# Shaping a nanobody against a type II secretion system protein

A leucine on a loop of the target, a type II secretion system protein, lies at the centre of this site. The starting nanobody meets it with side chains from CDR2 and backbone hydrogen bonds from CDR3.

Target sequence: MARNRNAGDLIMKLFSRYALAAALLALGGCSVWPVNQDPDGMAYRRNANQVVEAIQAYKQDKGVWPSSLAALTPAYILALPDEPHLEYHPYDGSVLYHFIPQWPQLRPVYCQSVGATTEWRCKEKLI

Starting nanobody: QVQLQESGGGLVQAGGSLRLSCTASGRTSSIKVMGWFRQAPGKEREFVATVLRSKGITDYADSVKGRFTISRDNAKNTVYLQMNSLKPEDTAVYYCAAGDLLVGRRPSAYDYWGQGTQVTVSS

Predicted starting complex, target first:
Amino acid sequence: MARNRNAGDLIMKLFSRYALAAALLALGGCSVWPVNQDPDGMAYRRNANQVVEAIQAYKQDKGVWPSSLAALTPAYILALPDEPHLEYHPYDGSVLYHFIPQWPQLRPVYCQSVGATTEWRCKEKLI
Amino acid sequence: QVQLQESGGGLVQAGGSLRLSCTASGRTSSIKVMGWFRQAPGKEREFVATVLRSKGITDYADSVKGRFTISRDNAKNTVYLQMNSLKPEDTAVYYCAAGDLLVGRRPSAYDYWGQGTQVTVSS
């Protein structure tokens, strides 16, 4: 029942959460990774974060959200990433993407940014 | 880490040409974009050109379009800036820059910088 809140225990904290998440996934389904930590999802997250940061830069410079992601190129991001496909919401600058995790988890995971930020809310779509 | 080394600067007459080179060394596998910025005395650093290494997509500042061409040689981790029809206004220190991200024209978004090479265009 030790709490791992000490400074410098980040690795232990990650291992504890990872081990617990793996056990919960084994009990509740076929996923090997937590929804937010799947390696394919993390690679997509890195690309999506680049686009979100370009959206933020556009807003800071222009005072409005871009009307489309195409408006970011080339000045704010040289090219949009090939993956993932991003759904963009100009009203609040938020984006949504999905991916299918590596085997054995084969159900889509959907991630939406909290507004135009690099904070993500992800969920697995069961049907 | 990544080090960038520029070469090819110098003195040239207006209307002339120069070719700059920049070679990346170190942990270069993460680099997605490479490009050039320049800074004249008393001015802010300005974007010149950039290239996406994987696809060869390029972007140029309006002031250099049609005169400058950026190209890459990924096998040598090198980018080139061919500068034609040079004007005295092109006189500056030219900096090579590289980024791990798909960055655009903002210098603050680039992760690695060279020491710079002087280009002087005389009238």
């Amino acid at each position: 029942m030790a709490r791992n809140r000490n400074a410098g225990d980040l690795i232990m904290k990650l291992f504890s959460r990872y081990a617990l998440a793996a056990a919960l996934l084994a009990l509740g389904g076929c996923s090997v990774w937590p929804v937010n930590q799947d390696p394919d999802g993390m690679a997509y997250r890195r690309n999506a974060n680049q686009v979100v940061e370009a959206i933020q830069a556009y807003k800071q410079d222009k005072g409005v959200w871009p009307s489309s992601l195409a408006a970011l190129t080339p000045a704010y991001i040289l090219a949009l990433p090939d993956e993932p496909h991003l759904e963009y919401h100009p009203y609040d600058g938020s984006v949504l993407y999905h991916f299918i995790p590596q085997w054995p988890q084969l159900r889509p995971v959907y991630c939406q940014s909290v507004g135009a930020t690099t904070e993500w809310r992800c969920k697995e779509k069961l049907i | 880490q990544v080090q960038l080394q520029e070469s090819g600067g110098g003195l040239v007459q207006a209307g002339g040409s120069l070719r700059l080179s920049c070679t990346a060394s170190g942990r270069t596998s993460s680099i997605k974009v490479m490009g050039w910025f320049r800074q004249a005395p008393g001015k802010e650093r300005e974007f010149v050109a950039t290239v996406l290494r994987s696809k060869g997509i390029t972007d140029y500042a309006d002031s250099v379009k049609g005169r400058f061409t950026i190209s890459r040689d990924n096998a040598k981790n090198t980018v080139y800036l061919q500068m034609n029809s040079l004007k005295p206004e092109d006189t500056a220190v030219y900096y090579c820059a590289a980024g791990d991200l798909l960055v655009g024209r903002r210098p603050s978004a680039y992760d690695y910088w060279g020491q710079g090479t002087q280009v002087t265009v005389s009238s």

That leucine is target Leu78, in a loop stretch from Pro74 to Pro81, beside the helical residues Gln50, Glu53 and Asp61. Numbering is sequential along each chain and follows no antibody scheme. Every structure and binding effect described here is computed, not measured. Each candidate is made from, and compared with, the best design so far, called the template.

## 1. Ile57Pro and Leu102Asp

Q: Binder Ile57 rests against target Leu78, while binder Leu102 touches target Ile77 and Pro81 and hydrogen-bonds through its backbone to Gln50 and Leu78. What do Ile57Pro and Leu102Asp do?

A: Predicted binding is far weaker, and no reliable binding position emerges. Proline may distort CDR2 and aspartate may put charge on a nonpolar patch, but their effects cannot be separated.

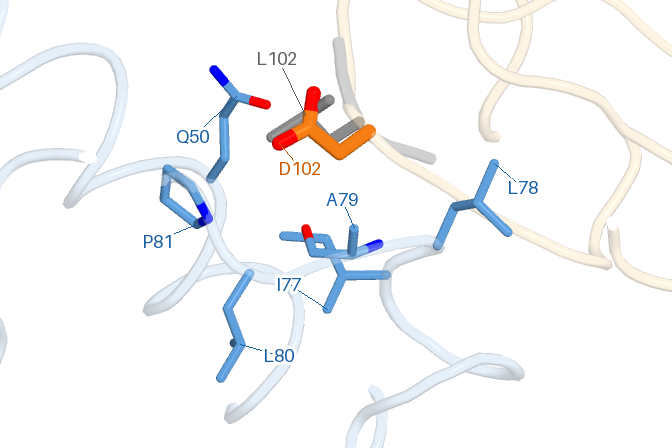
Leu102Asp is overlaid on the template's pose near target Ile77 and Pro81, with the old side chain gray, the new one orange and target residues blue. These views use one predicted model apiece and draw its polar contacts as dashes; the text counts only contacts that most of the models share.

## 2. Asp59Phe

Q: Binder Asp59, in CDR2, lies against target Pro74. How does Asp59Phe fare?

A: It is predicted to improve binding and enters the template. Phe59 covers target Pro74 and Ala75, a nonpolar surface that probably suits a ring better than a carboxylate. CDR3 also adjusts: binder Val103 trades its backbone bond with target Leu78 for contact with Ile77, and binder Arg105 rearranges against target Ala75 and gains a salt bridge to Asp61.

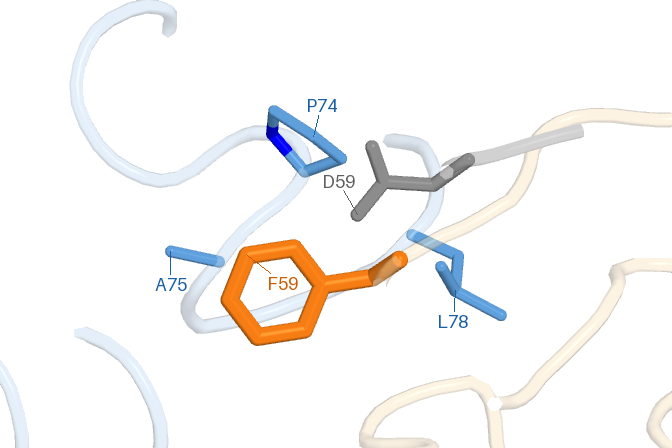
Asp59Phe is shown with target Pro74, Ala75 and Leu78.

## 3. Leu101Gly

Q: Binder Leu101, in CDR3, leans on target Gln50. What follows when Leu101Gly removes the side chain?

A: Predicted binding is about the same, and the template keeps leucine. Glycine only grazes target Gln50, which suggests that the leucine's contact contributes little overall.

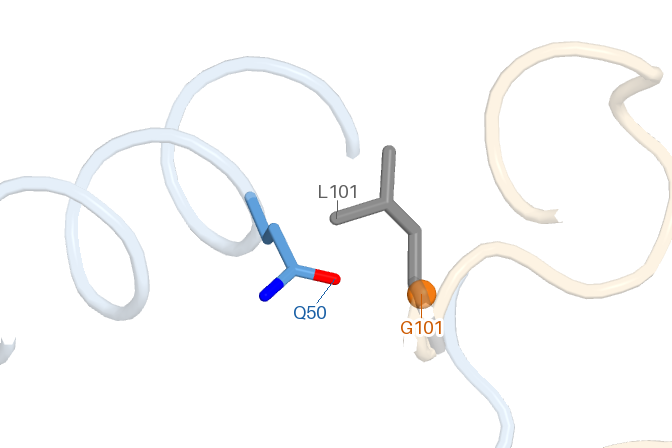
Leu101Gly is shown beside target Gln50.

## 4. Phe59Leu and Gly104Asp

Q: Binder Phe59 covers target Pro74 and Ala75, and binder Gly104 just brushes target Leu78. What comes of Phe59Leu with Gly104Asp?

A: The pair is predicted to destabilize the complex greatly, leaving no dependable arrangement. Leucine may cover less surface than the ring, or aspartate may crowd a spot suited to glycine.

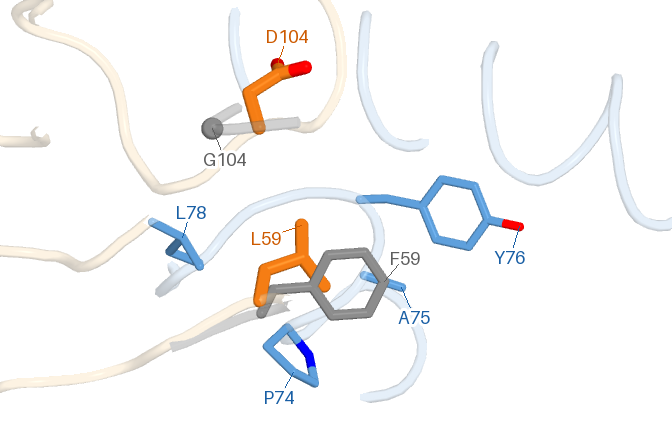
Phe59Leu and Gly104Asp are overlaid on the template's pose near target Pro74, Ala75, Tyr76 and Leu78.

## 5. Thr50Leu and Arg105Leu

Q: Binder Thr50 touches target Leu78. Binder Arg105 pairs with target Asp61, hydrogen-bonds to the Ala75 backbone and lies against Tyr76. What do Thr50Leu and Arg105Leu do?

A: They are predicted to impair binding. The nanobody shifts, and Leu105 meets target Pro74, Ala75 and Leu78 without the salt bridge. Binder Leu50 hardly reaches target Leu78, and binder Ile57, Phe59 and Leu102 all lose some packing. The new nonpolar contacts apparently fail to repay these losses.

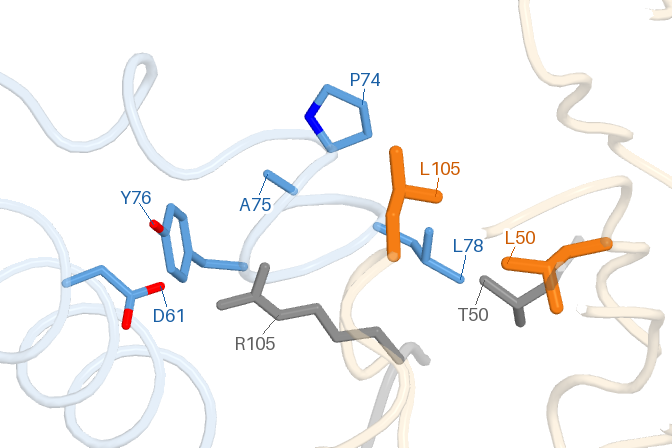
Arg105Leu and Thr50Leu appear with target Asp61, Pro74, Ala75, Tyr76 and Leu78.

## 6. Phe59Leu and Leu102Glu

Q: Binder Phe59 sits on target Pro74 and Ala75, and binder Leu102 on target Ile77 and Pro81. How do Phe59Leu and Leu102Glu fare?

A: Predicted binding is much weaker, and the nanobody's placement becomes uncertain. Burying glutamate's charge is probably costly, though losing the ring may also matter.

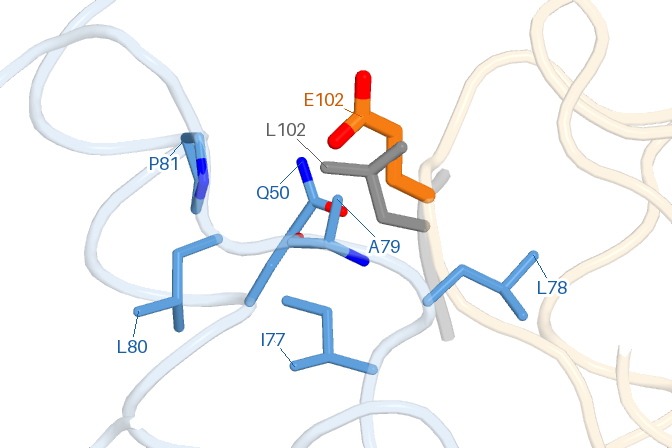
Leu102Glu is overlaid on the template's pose near target Gln50, Ile77 and Pro81.

## 7. Leu101Ile and Leu102Phe

Q: Binder Leu101 contacts target Gln50, and its neighbour Leu102 contacts target Ile77 and Pro81. What happens with Leu101Ile and Leu102Phe, both still nonpolar?

A: They are predicted to diminish binding sharply, with no trustworthy contacts to inspect. The ring may be too bulky, or isoleucine's branch near the backbone may strain CDR3.

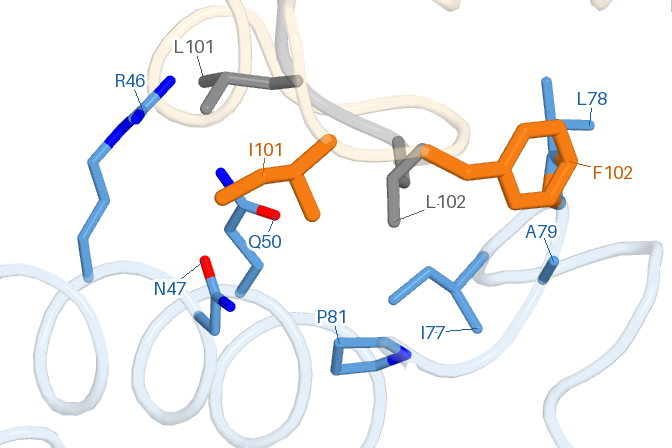
Leu102Phe and Leu101Ile appear with target residues including Gln50, Ile77 and Pro81.

## 8. Ile57Val

Q: Binder Ile57 rests against target Leu78. What does trimming one carbon with Ile57Val do?

A: Predicted binding is far weaker, and the complex has no well-defined geometry. Position 57 may help shape CDR2, but the contacts do not explain so large an effect.

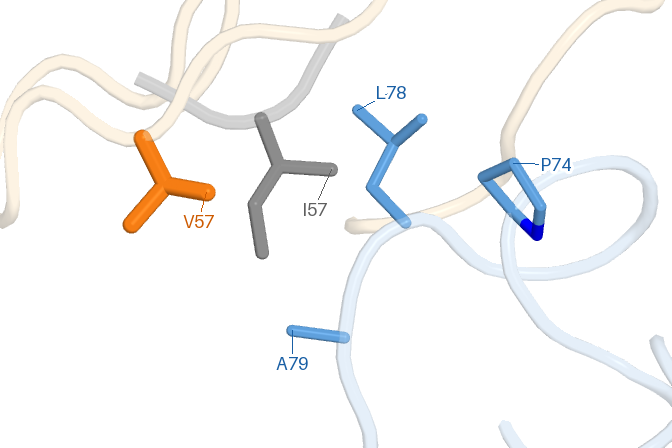
Ile57Val is shown with target Pro74, Leu78 and Ala79.

## 9. Val33Ile and Val103Ile

Q: Binder Val33, in CDR1, touches target Leu78, and binder Val103 touches target Ile77. What does adding a carbon to each, with Val33Ile and Val103Ile, do?

A: The pair is predicted to boost binding, and both edits carry forward. Ile33 stays on target Leu78, while Ile103 reaches target Gln50 as well as Ile77. Fuller packing is a plausible reason, though neither edit is tested alone.

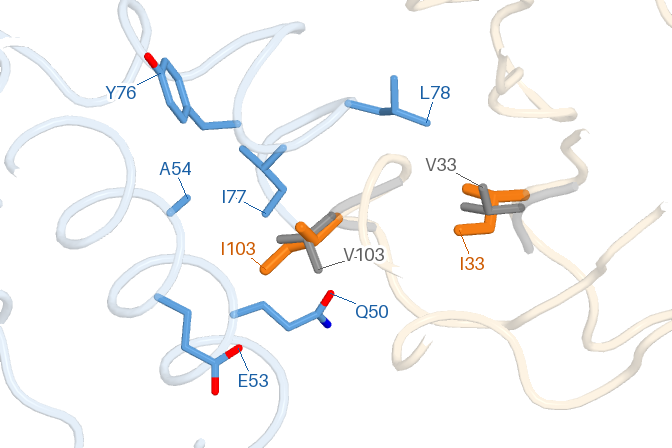
Val103Ile and Val33Ile appear with target residues including Gln50, Ile77 and Leu78.

## 10. Thr50Met and Ile57Trp

Q: Binder Thr50 and Ile57 both lie against target Leu78. How do Thr50Met and Ile57Trp fare?

A: This candidate is predicted to impair binding severely and cannot be placed with confidence. Either larger side chain could overcrowd the space around target Leu78.

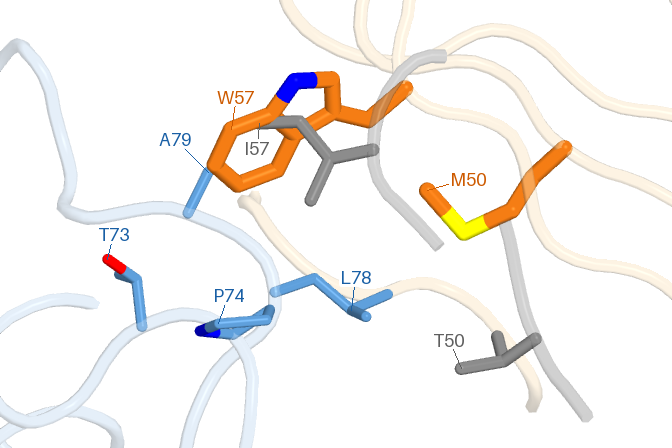
Ile57Trp and Thr50Met are shown with target Thr73, Pro74, Leu78 and Ala79.

## 11. Thr50Leu and Leu102Tyr

Q: Binder Thr50 meets target Leu78, and binder Leu102 meets target Ile77 and Pro81. What follows from Thr50Leu with Leu102Tyr?

A: Predicted binding is much weaker, with no convincing fit between the chains. As in candidate 7, a ring at 102 may be too large, but Thr50Leu could share the blame.

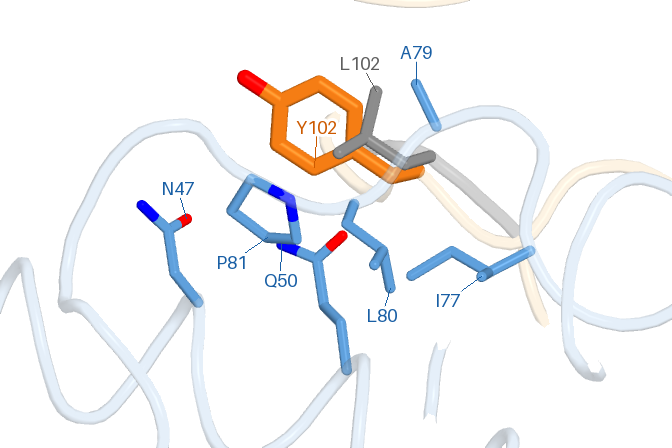
Leu102Tyr appears with target residues including Gln50, Ile77 and Pro81.

## 12. Gly99Ala and Leu101Gly

Q: Binder Gly99 has no lasting contact with the target, and binder Leu101 leans on target Gln50. What do Gly99Ala and Leu101Gly do?

A: Together they are predicted to stabilize the complex, and both join the template. The contacts do not explain why. Ala99 makes no consistent contact, Gly101 only skims target Gln50, binder Ile57 leaves target Leu78, and binder Asp100 loses a salt bridge to target Arg46. Alanine may steady CDR3, since Leu101Gly alone is neutral in candidate 3, although on a different template.

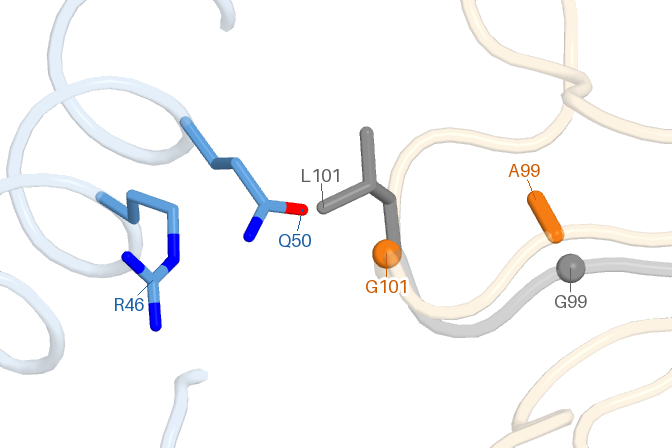
Leu101Gly and Gly99Ala are shown with target Arg46 and Gln50.

## 13. Ile103Thr

Q: Binder Ile103 spans target Gln50 and Ile77. How does Ile103Thr fare?

A: It is predicted to diminish binding. Thr103 keeps target Ile77 but loses Gln50, and binder Ile33 comes away from target Leu78. A smaller, more polar side chain probably fills this space less well.

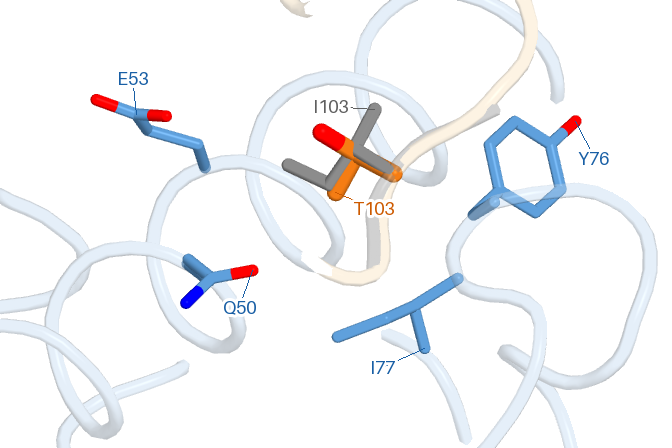
Ile103Thr appears with target Gln50, Glu53, Tyr76 and Ile77.

## 14. Gly101Arg

Q: Binder Gly101 makes only glancing contact with target Gln50. What does Gly101Arg do?

A: Predicted binding is essentially unchanged, so glycine stays. Arg101 forms a salt bridge with target Glu53, but the cost of shedding water and ordering a long side chain may cancel the gain.

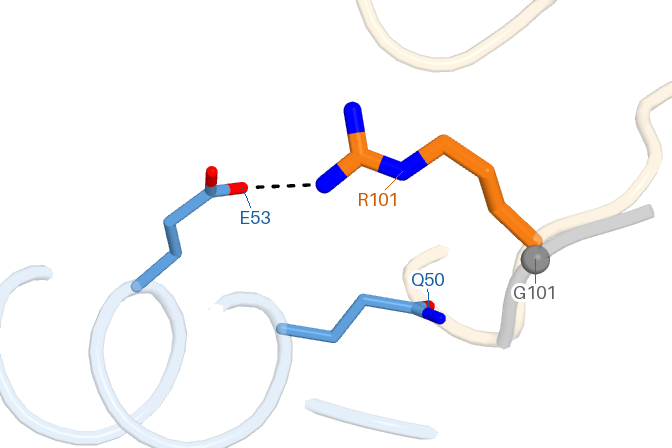
Gly101Arg is shown with target Gln50 and Glu53.

## 15. Gly101Phe

Q: With binder Gly101 still just brushing target Gln50, what does Gly101Phe do?

A: The edit is predicted to destabilize the complex. Phe101 does lie against target Gln50, so contacts alone give no explanation. Because leucine and arginine are tolerated here, the ring's rigid shape is a likelier problem than size alone.

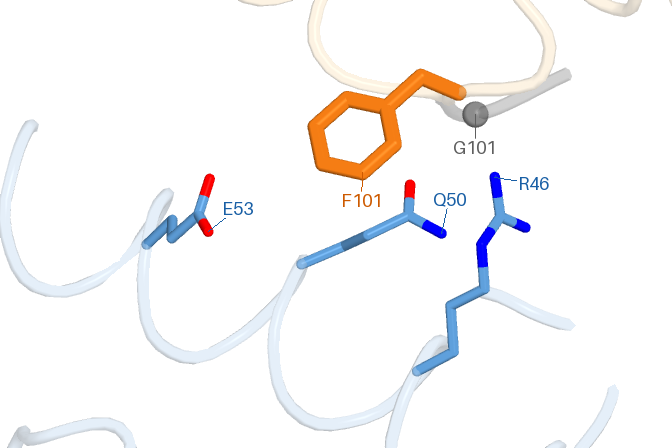
Gly101Phe appears with target Arg46, Gln50 and Glu53.

## 16. Leu102Asn

Q: Binder Leu102 touches target Ile77 and Pro81, and its backbone bonds to Gln50 and Leu78. How does Leu102Asn fare?

A: Predicted binding is weaker. Asn102 keeps the backbone bonds and the Ile77 contact, and adds a hydrogen bond to the target Ala79 backbone, but loses Pro81. The polar bond apparently cannot replace leucine's nonpolar fit.

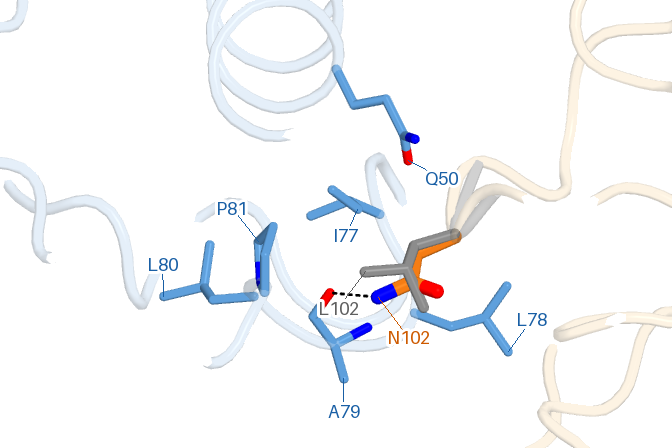
Leu102Asn is shown with target Gln50 and the loop from Ile77 to Pro81.

## What this target wants

The best design is candidate 12, carrying Val33Ile, Asp59Phe, Gly99Ala, Leu101Gly and Val103Ile. Its predicted binding is far stronger than that of the start, and its interface is modelled with confidence.

Final nanobody: QVQLQESGGGLVQAGGSLRLSCTASGRTSSIKIMGWFRQAPGKEREFVATVLRSKGITFYADSVKGRFTISRDNAKNTVYLQMNSLKPEDTAVYYCAAADGLIGRRPSAYDYWGQGTQVTVSS

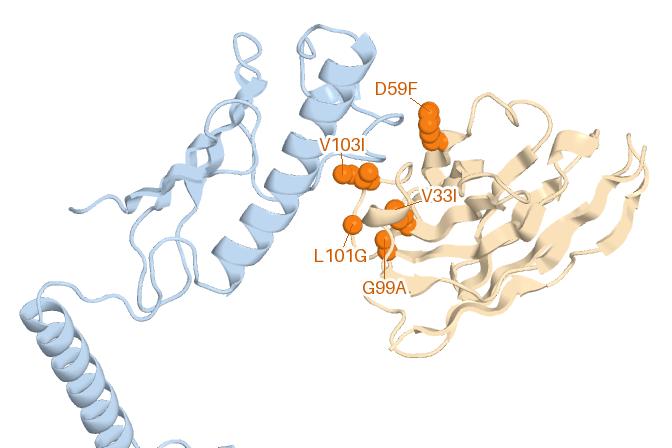
The final complex shows the target in pale blue and the binder in pale orange, with side chains that differ from the start as orange spheres.

The predictions favor a closely fitted, mostly nonpolar surface against the target loop. Binder Ile33, Thr50 and Leu52 surround target Leu78, and an aromatic ring at binder position 59 covers target Pro74 and Ala75. In CDR3, they favor Leu102 against target Ile77 and Pro81 with its backbone bonds intact, Ile103 across target Gln50 and Ile77, and Arg105 paired with target Asp61. Binder position 57 is best left as isoleucine, while 101 accepts glycine, leucine or arginine.

The predictions disfavor valine at binder position 57, phenylalanine at 101, asparagine at 102 and threonine at 103. Charged or aromatic residues at 102, larger residues at 50 and aspartate at 104 also look unfavorable, though they appear only alongside other edits. At this site, an added hydrogen bond or salt bridge is not enough by itself to strengthen predicted binding.